The target was a bacterial CheW-like domain-containing protein.

Target sequence: MSPFESGRRLCLLVEAGETRYAVEATSVMEVAMPGANGSSLRGVLEVKDLCALLGGPPEEGPGMVVVLDVSPTLAVRVRSVVEVADVARAPFFLLPPGLADSLAPLSRGAVLHKSRLYLELIAEALPHRVGSMSPAVAARPVHWAEAAPDRALVFESQSRLFGVPLGLVSQVISRGEAFCVLPVPSGPVAGIFPHDQVLWPVCSVPALLGEAPVPESFIVLTELAGRNVGLTATRVLGVMQRFEPDDTAGSFRAPGLSEPVAFLDLQRMFS

Starting nanobody, numbered sequentially like the target: DVQLQASGGGSVQAGGSLRLSCVASQNVFNGGGSGWYRQVPGSQRERVALINDLFIIYAGSVEGRFTISRDNAKNSIYLQMNNLKPEDSAVYYCRALGNGFYWGQGTQVTVSS

Backbone model:
Amino acid sequence: MSPFESGRRLCLLVEAGETRYAVEATSVMEVAMPGANGSSLRGVLEVKDLCALLGGPPEEGPGMVVVLDVSPTLAVRVRSVVEVADVARAPFFLLPPGLADSLAPLSRGAVLHKSRLYLELIAEALPHRVGSMSPAVAARPVHWAEAAPDRALVFESQSRLFGVPLGLVSQVISRGEAFCVLPVPSGPVAGIFPHDQVLWPVCSVPALLGEAPVPESFIVLTELAGRNVGLTATRVLGVMQRFEPDDTAGSFRAPGLSEPVAFLDLQRMFS
Amino acid sequence: DVQLQASGGGSVQAGGSLRLSCVASQNVFNGGGSGWYRQVPGSQRERVALINDLFIIYAGSVEGRFTISRDNAKNSIYLQMNNLKPEDSAVYYCRALGNGFYWGQGTQVTVSS
Repeated sequence: MSPFESGRRLCLLVEAGETRYAVEATSVMEVAMPGANGSSLRGVLEVKDLCALLGGPPEEGPGMVVVLDVSPTLAVRVRSVVEVADVARAPFFLLPPGLADSLAPLSRGAVLHKSRLYLELIAEALPHRVGSMSPAVAARPVHWAEAAPDRALVFESQSRLFGVPLGLVSQVISRGEAFCVLPVPSGPVAGIFPHDQVLWPVCSVPALLGEAPVPESFIVLTELAGRNVGLTATRVLGVMQRFEPDDTAGSFRAPGLSEPVAFLDLQRMFS
Repeated sequence: DVQLQASGGGSVQAGGSLRLSCVASQNVFNGGGSGWYRQVPGSQRERVALINDLFIIYAGSVEGRFTISRDNAKNSIYLQMNNLKPEDSAVYYCRALGNGFYWGQGTQVTVSS
């Protein structure tokens, strides 16, 4: 790529599954309505489901077909086409290093357009995809905290209360439209969110315990083991103190709460 | 069964203009993606311009100088090439994705200094 290339940078913006993608228009040959036979485009090209190609569940419904001008030519089904946008002046964010390895060579980053984050797909990498995305990591050992901190931010996730030591919290934000769901979770990481000019990997605490993540309204921004990590929350209860042990490991009670608060040793789990 | 015939190439001095035409024996340009590609011997073929129902896109090196258009009534696409440079010299091919993959035979464009 010439370092002096300038002008427009057109991308086709699409949705597949729960993920928003951007594909450079220079890699797109055609966008078409699906035919009665959803498995081919006009009898010429096999149509592959983009979600299935990336290792997720296939789309339900007819969607739209995008023909990629790559070698070999590839037709993919997506749920919908949002628009063609000039993203030359849109913020672009590199993936965090661990996630970058997990998604390589399919994506190196995401673009923010009209307050929505779109994961950039490198179209040329798609024909060489052999099935599912690489699993990010083996399951992490769960480490429950032996003691509660003096003060913690308490939040709810998937009907359970969790606490994070206040010193590790930098901010609480609304998830909003800028959150981008990954096509397949990378271990506990289910999404990415732009904050302070970088992308933050976003996890849920229940996912660290082996549960499937669900959409949630808030992100608690933390620093864990020297890393930026967002933790999803249904709601945030606030800063609390005077935690006393409960009946189970890592579980504590605080004045004014009717439910126990779980503390994981997140620093150890993310180290 | 479908034939694409590219024409309009030739020799021209730098700064000049040429208009390429590609005529299909059947209607393969309507609704589908079609475009112009070029190749210099020893190099890979590159896409110069593409037209479909949603957008027109150009290679950065020709944007502002070249214009692709489509005339479905004549089963044709065109490439208007203005302000030609020596580096635009190549064999130009038209392509269509209609009911199959179709390429034209190519037309030579030579731009002299």

All structures and binding effects described here were predicted, and none was measured.

## Mutant 1

Arg95Ile replaced a CDR3 arginine that lay against target Met29, formed a salt bridge with Asp69 and hydrogen-bonded to Thr73. It was predicted to be very harmful, and no reliable complex emerged. Isoleucine presumably lacked the charge and reach these polar partners required.

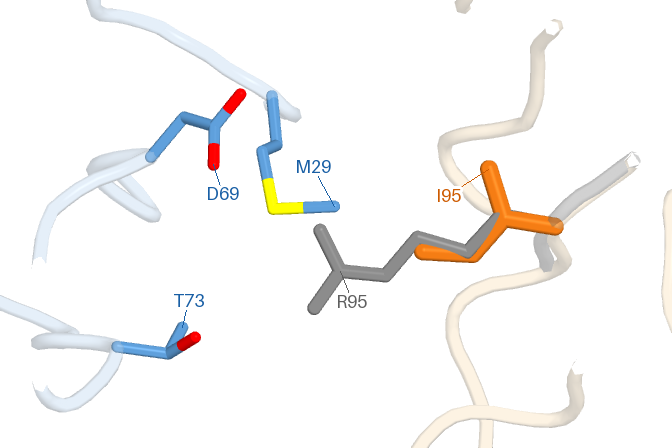
Arg95Ile beside target Met29, Asp69 and Thr73, with the old side chain gray, the new one orange and target residues blue. Here and below, any dashes link polar atoms that lie close in one sampled model; a bond that most other predictions lack is treated as absent in the text.

## Mutant 2

This mutant combined Val28Asn (CDR1), Phe55Ile (CDR2), Gly98Lys and Asn99Lys (CDR3). Binder Val28 had no consistent partner, while Phe55 rested on target Ala25, Val28 and Val84. The Gly98 backbone hydrogen-bonded to target Arg42, and Asn99 grazed Arg42 and Val44.

The set was predicted to be strongly harmful, leaving the binding mode uncertain. Losing the aromatic ring or placing lysines near positively charged Arg42 could each have contributed.

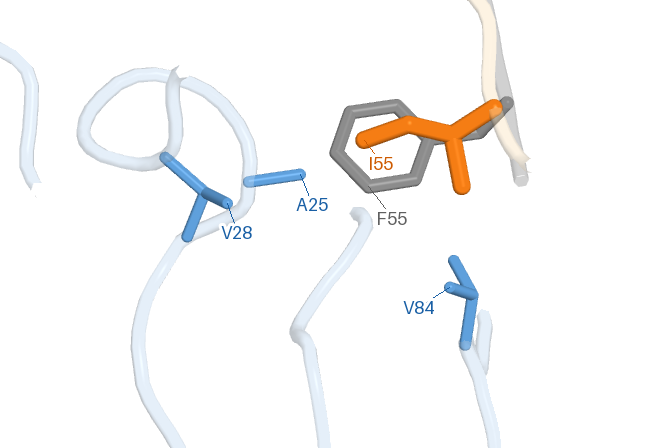
Phe55Ile, overlaid on the template's pose, with target Ala25, Val28 and Val84.

## Mutant 3

Ile57Val shortened a CDR2 side chain that contacted target Leu10, Ala25 and Thr26. Predicted to be helpful, this mutant became the template. Valine kept the Ala25 and Thr26 contacts without Leu10, suggesting that a smaller side chain fitted more comfortably.

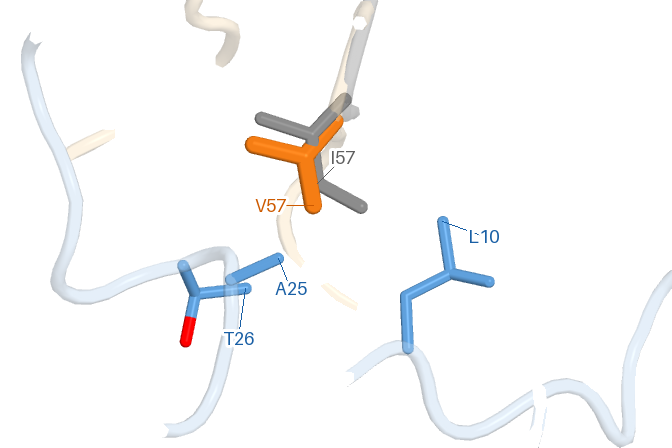
Ile57Val with target Leu10, Ala25 and Thr26.

## Mutant 4

Gly33Met and Ser34Phe in CDR1 accompanied Leu54Val and Ile56Trp in CDR2. The Gly33 backbone had hydrogen-bonded to target Glu30, Ser34 had no regular partner, Leu54 met Val31, and Ile56 brushed Leu10.

Together they were predicted to be very harmful, and the nanobody could not be placed reliably. Added bulk may have crowded the interface, although no replacement was isolated.

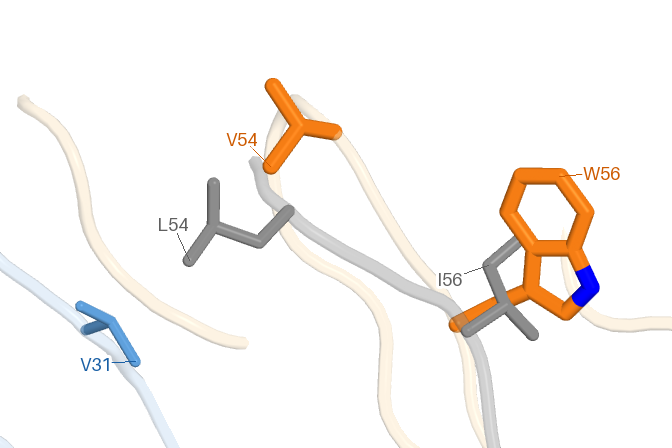
Leu54Val and Ile56Trp, overlaid on the template's pose, with target Val31.

## Mutant 5

Gly100Ser added a small polar side chain where CDR3 skimmed target Val44. The replacement was predicted to be harmful. Serine found no lasting partner, while binder Glu63 gained a salt bridge with target Arg8. These contacts did not explain the decline.

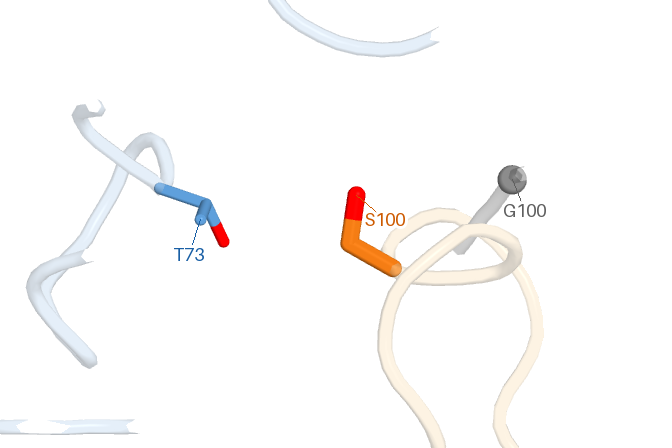
Gly100Ser, with the template overlaid on the new pose, and target Thr73.

## Mutant 6

Gly31Gln altered a CDR1 position in marginal contact with target Glu30. It was predicted to be helpful and was carried into the template. The Gln31 backbone hydrogen-bonded to target Arg42, and the Glu63 salt bridge appeared again. Because the new hydrogen bond used the backbone, the benefit may have reflected a shift in the loop.

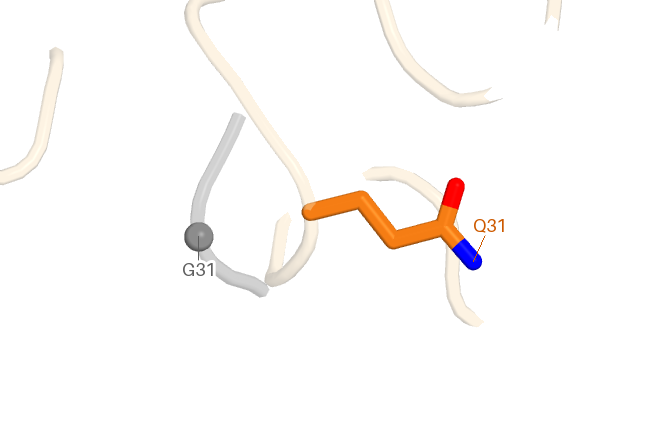
Gly31Gln, with no target residue near enough to draw.

## Mutant 7

Asp53Ser removed a CDR2 charge that had no persistent target partner. The change was predicted to be harmless but offered no gain, so the template stood.

Serine only grazed target Val31, consistent with a peripheral role. Framework Arg47 traded contacts with target Asp69 and Glu124 for hydrogen bonds to the Ala25 and Val28 backbones.

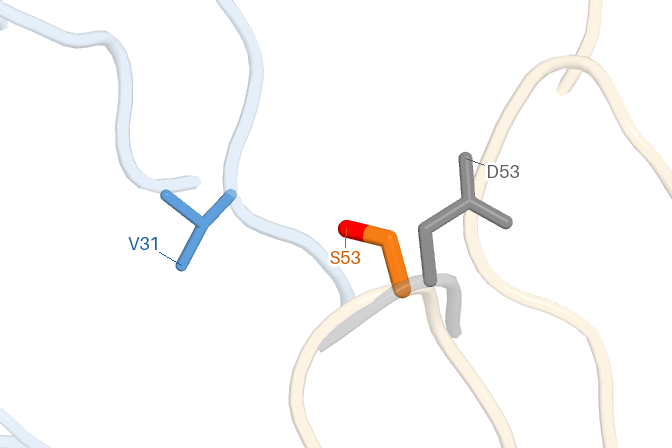
Asp53Ser with target Val31.

## Mutant 8

Ile56Tyr in CDR2 was joined by Arg95Met, Gly98Ala and Asn99Arg in CDR3. Ile56 had brushed target Leu10, and Arg95 engaged Met29, Asp69 and Thr73. Gly98 hydrogen-bonded to target Arg42, while Asn99 lightly touched Arg42 and Val44.

The combination was predicted to be severely harmful. The Tyr56 backbone bonded to target Arg8, and positions 98 and 99 kept their contacts. Met95, however, only skimmed Met29, which binder Leu97 also released. As in mutant 1, losing the arginine's polar bonds was a likely cause, though not isolated here.

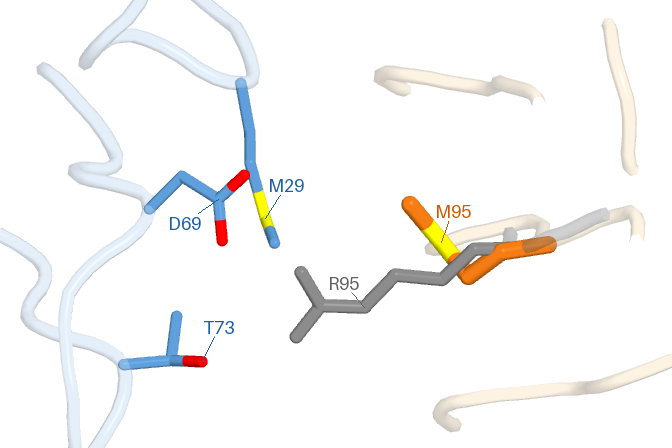
Arg95Met with target Met29, Asp69 and Thr73.

## Mutant 9

Asn99Asp introduced a negative charge where CDR3 grazed target Arg42 and Val44. It was predicted to be harmless, without benefit, and was not adopted. Aspartate kept only the faint Val44 contact and formed no salt bridge with Arg42, which may explain the lack of effect.

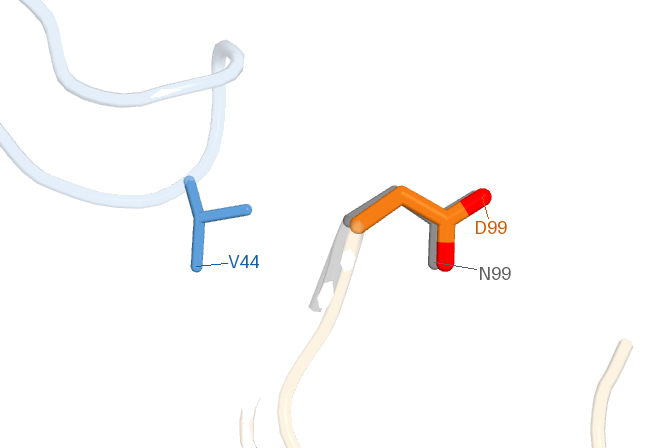
Asn99Asp with target Val44.

## Mutant 10

Gly32His placed a ring at a CDR1 position just touching target Glu30 and Arg42. This was predicted to be very harmful. Histidine pressed against Arg42 and hydrogen-bonded to it, but binder Gln31 and Leu97 lost their backbone bonds to that residue. The added side chain may have disturbed how both loops sat.

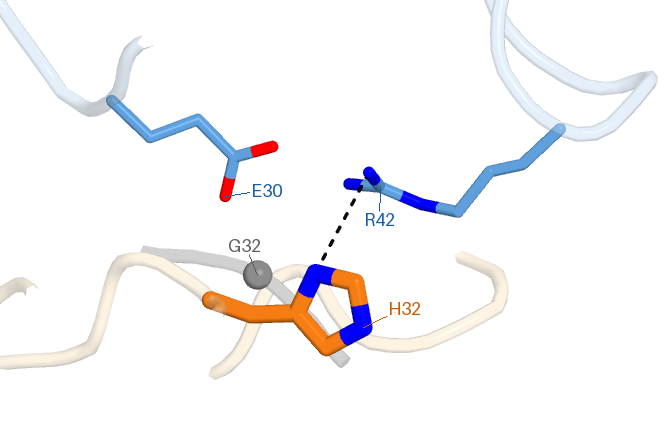
Gly32His with target Glu30 and Arg42.

## Mutant 11

Leu54Arg and Phe55Leu in CDR2 were combined with Leu97Asn and Phe101Leu in CDR3. On the target, Leu54 had covered Val31 and Val84, and Phe55 covered Ala25, Val28 and Val84. Leu97 met Met29 and Val67 and hydrogen-bonded to Arg42, while Phe101 lay on Val44, Leu45 and Thr73.

The mutant was predicted to be highly harmful and yielded no dependable structure of the complex. Making these hydrophobic residues polar or smaller probably removed too much nonpolar contact at once.

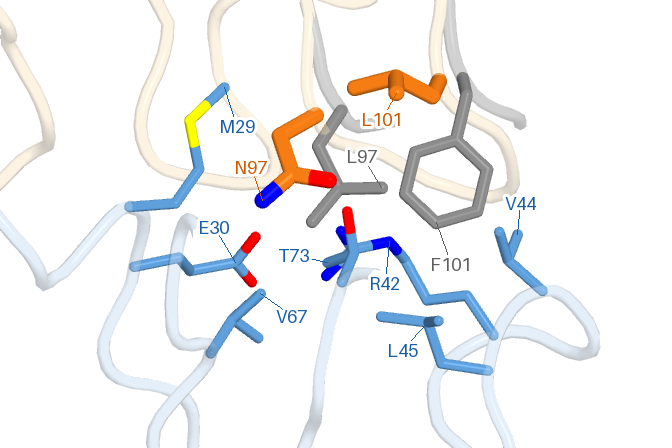
Leu97Asn and Phe101Leu, overlaid on the template's pose, with target Met29, Arg42, Val44, Leu45, Val67 and Thr73.

## Mutant 12

Val57Thr in CDR2 came with Gly98Ala, Asn99Asp and Gly100Ser in CDR3. Val57 had rested on target Ala25 and Thr26, and the Gly98 backbone bonded to Arg42. Asn99 grazed Arg42 and Val44, and Gly100 grazed Val44.

The set was predicted to be helpful, and all four replacements entered the template. Thr57 retained only Ala25, and positions 98 to 100 kept their contacts. Binder Leu97 gained target Val44, Arg47 bonded to the Ala25 and Val28 backbones, and Gln31 lost its Arg42 bond. No single replacement could be credited. Since Asn99Asp alone had been neutral and Gly100Ser harmful, their effects may have depended on context.

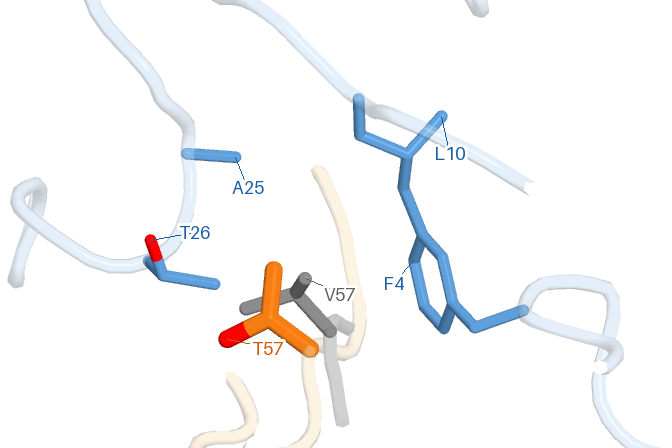
Val57Thr with target Phe4, Leu10, Ala25 and Thr26.

## Mutant 13

Gly32Gln put a flexible polar side chain at the CDR1 position skimming target Glu30 and Arg42. It was predicted to be very harmful, with no trustworthy binding mode. Taken with the histidine result, this suggested a need for glycine's small size or backbone freedom.

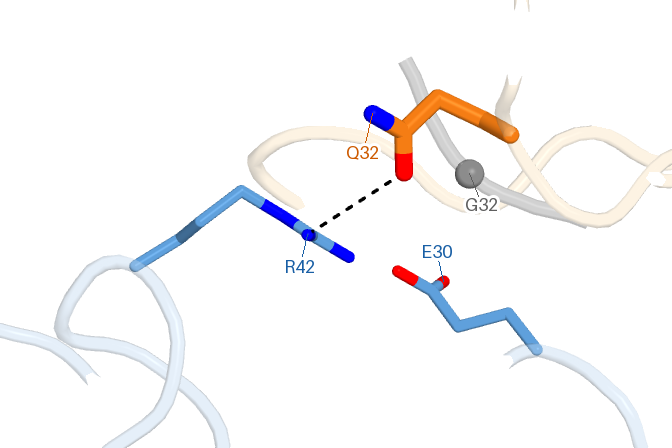
Gly32Gln with target Glu30 and Arg42.

## Mutant 14

Ile56Met unbranched a CDR2 side chain that brushed target Leu10. Predicted to be harmless but no improvement, it left the template unchanged. Methionine touched target Arg8 and Leu10 only faintly, so the position probably contributed little.

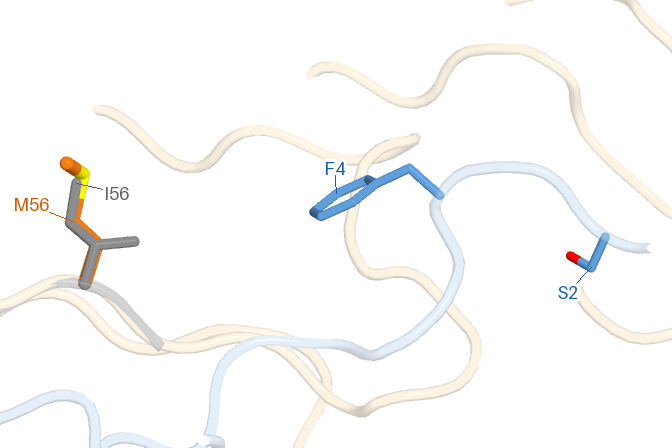
Ile56Met with target Ser2 and Phe4.

## Mutant 15

Gly33Trp enlarged a CDR1 residue lying lightly against target Met29 and Glu30. The replacement was predicted to be strongly harmful, and the complex became uncertain. There was probably little room beside this target strand, which would also fit the result with methionine in mutant 4.

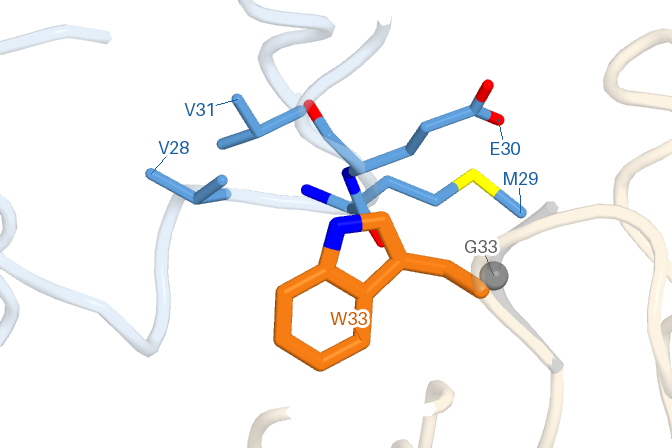
Gly33Trp, overlaid on the template's pose, with target Val28, Met29, Glu30 and Val31.

## Mutant 16

Phe55Ile, Ile56Thr and Thr57Ile in CDR2 were paired with Ser100Asp in CDR3. Phe55 had covered target Ala25, Val28 and Val84, and Thr57 met Ala25. Ile56 and Ser100 grazed target Leu10 and Val44, respectively.

Collectively they were predicted to be very harmful, and no reliable placement was found. Every mutant lacking Phe55 had fared this way, implicating its ring, although each also carried other replacements.

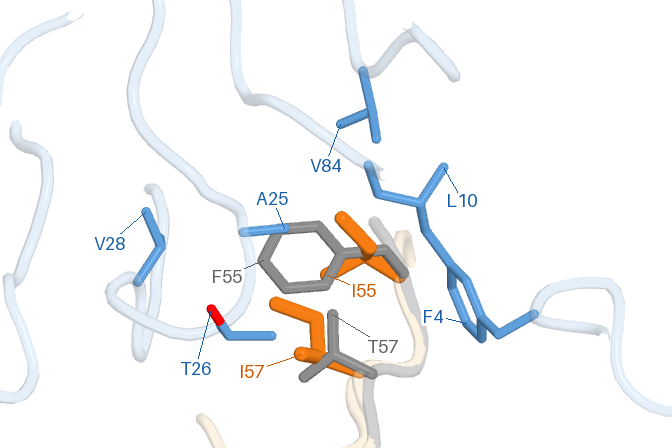
Phe55Ile and Thr57Ile, overlaid on the template's pose, with target Leu10, Ala25, Thr26, Val28 and Val84.

## Mutant 17

Leu97Tyr replaced the CDR3 leucine nestled among target Met29, Val44 and Val67. It was predicted to be severely harmful, leaving no credible binding mode. The larger, hydroxyl-bearing ring probably suited this hydrophobic site poorly.

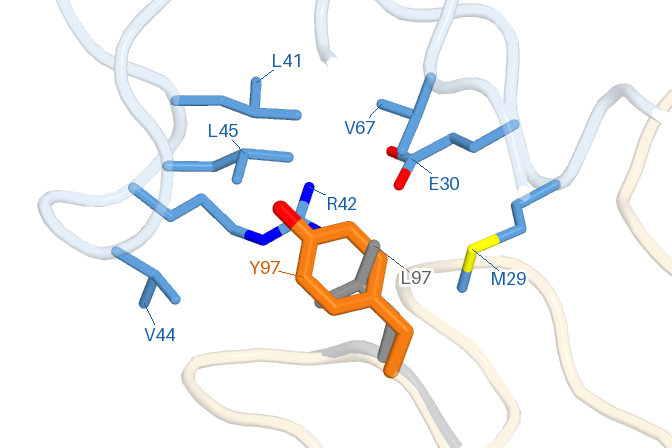
Leu97Tyr, overlaid on the template's pose, with target Met29, Arg42, Val44, Leu45 and Val67.

## Preferences of the target

The best design was mutant 12, which differed from the start by Gly31Gln, Ile57Thr, Gly98Ala, Asn99Asp and Gly100Ser. It was predicted to bind far better, through a confidently modelled interface.

Final sequence: DVQLQASGGGSVQAGGSLRLSCVASQNVFNQGGSGWYRQVPGSQRERVALINDLFITYAGSVEGRFTISRDNAKNSIYLQMNNLKPEDSAVYYCRALADSFYWGQGTQVTVSS

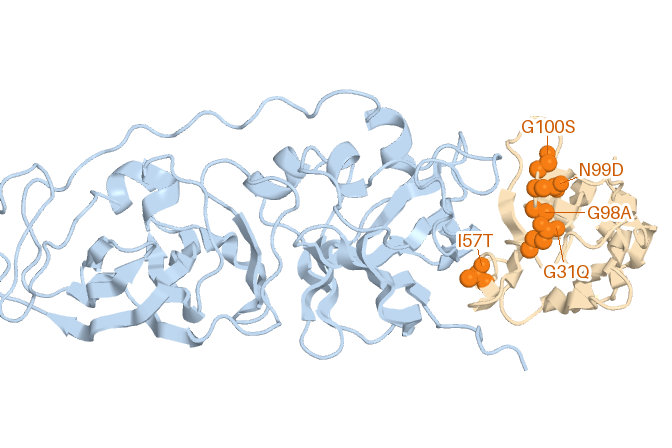
The final complex, with the target pale blue, the nanobody pale orange and the side chains that differ from the start as orange spheres.

The predictions favored a polar anchor at target Asp69, with binder Arg95 supplying a salt bridge and also reaching Thr73. Framework Arg47 and Tyr37 shared Asp69, and Asn52 hydrogen-bonded to the target's Met29 backbone, although these three were never varied.

Around this anchor, the predictions favored well-fitted hydrophobic side chains: Leu97 among target Met29, Val44 and Val67, and, on less direct evidence, Phe55 over Ala25, Val28 and Val84. Binder Leu50, Leu54 and Phe101 completed the nonpolar surface. A compact valine or threonine suited position 57, and the backbone at position 98 bonded to target Arg42. Positions 53, 56 and 99 tolerated modest changes.

The predictions argued against removing the charge of Arg95, putting bulky side chains at Gly32 or Gly33, enlarging Leu97 to tyrosine, or stripping several hydrophobic contacts together.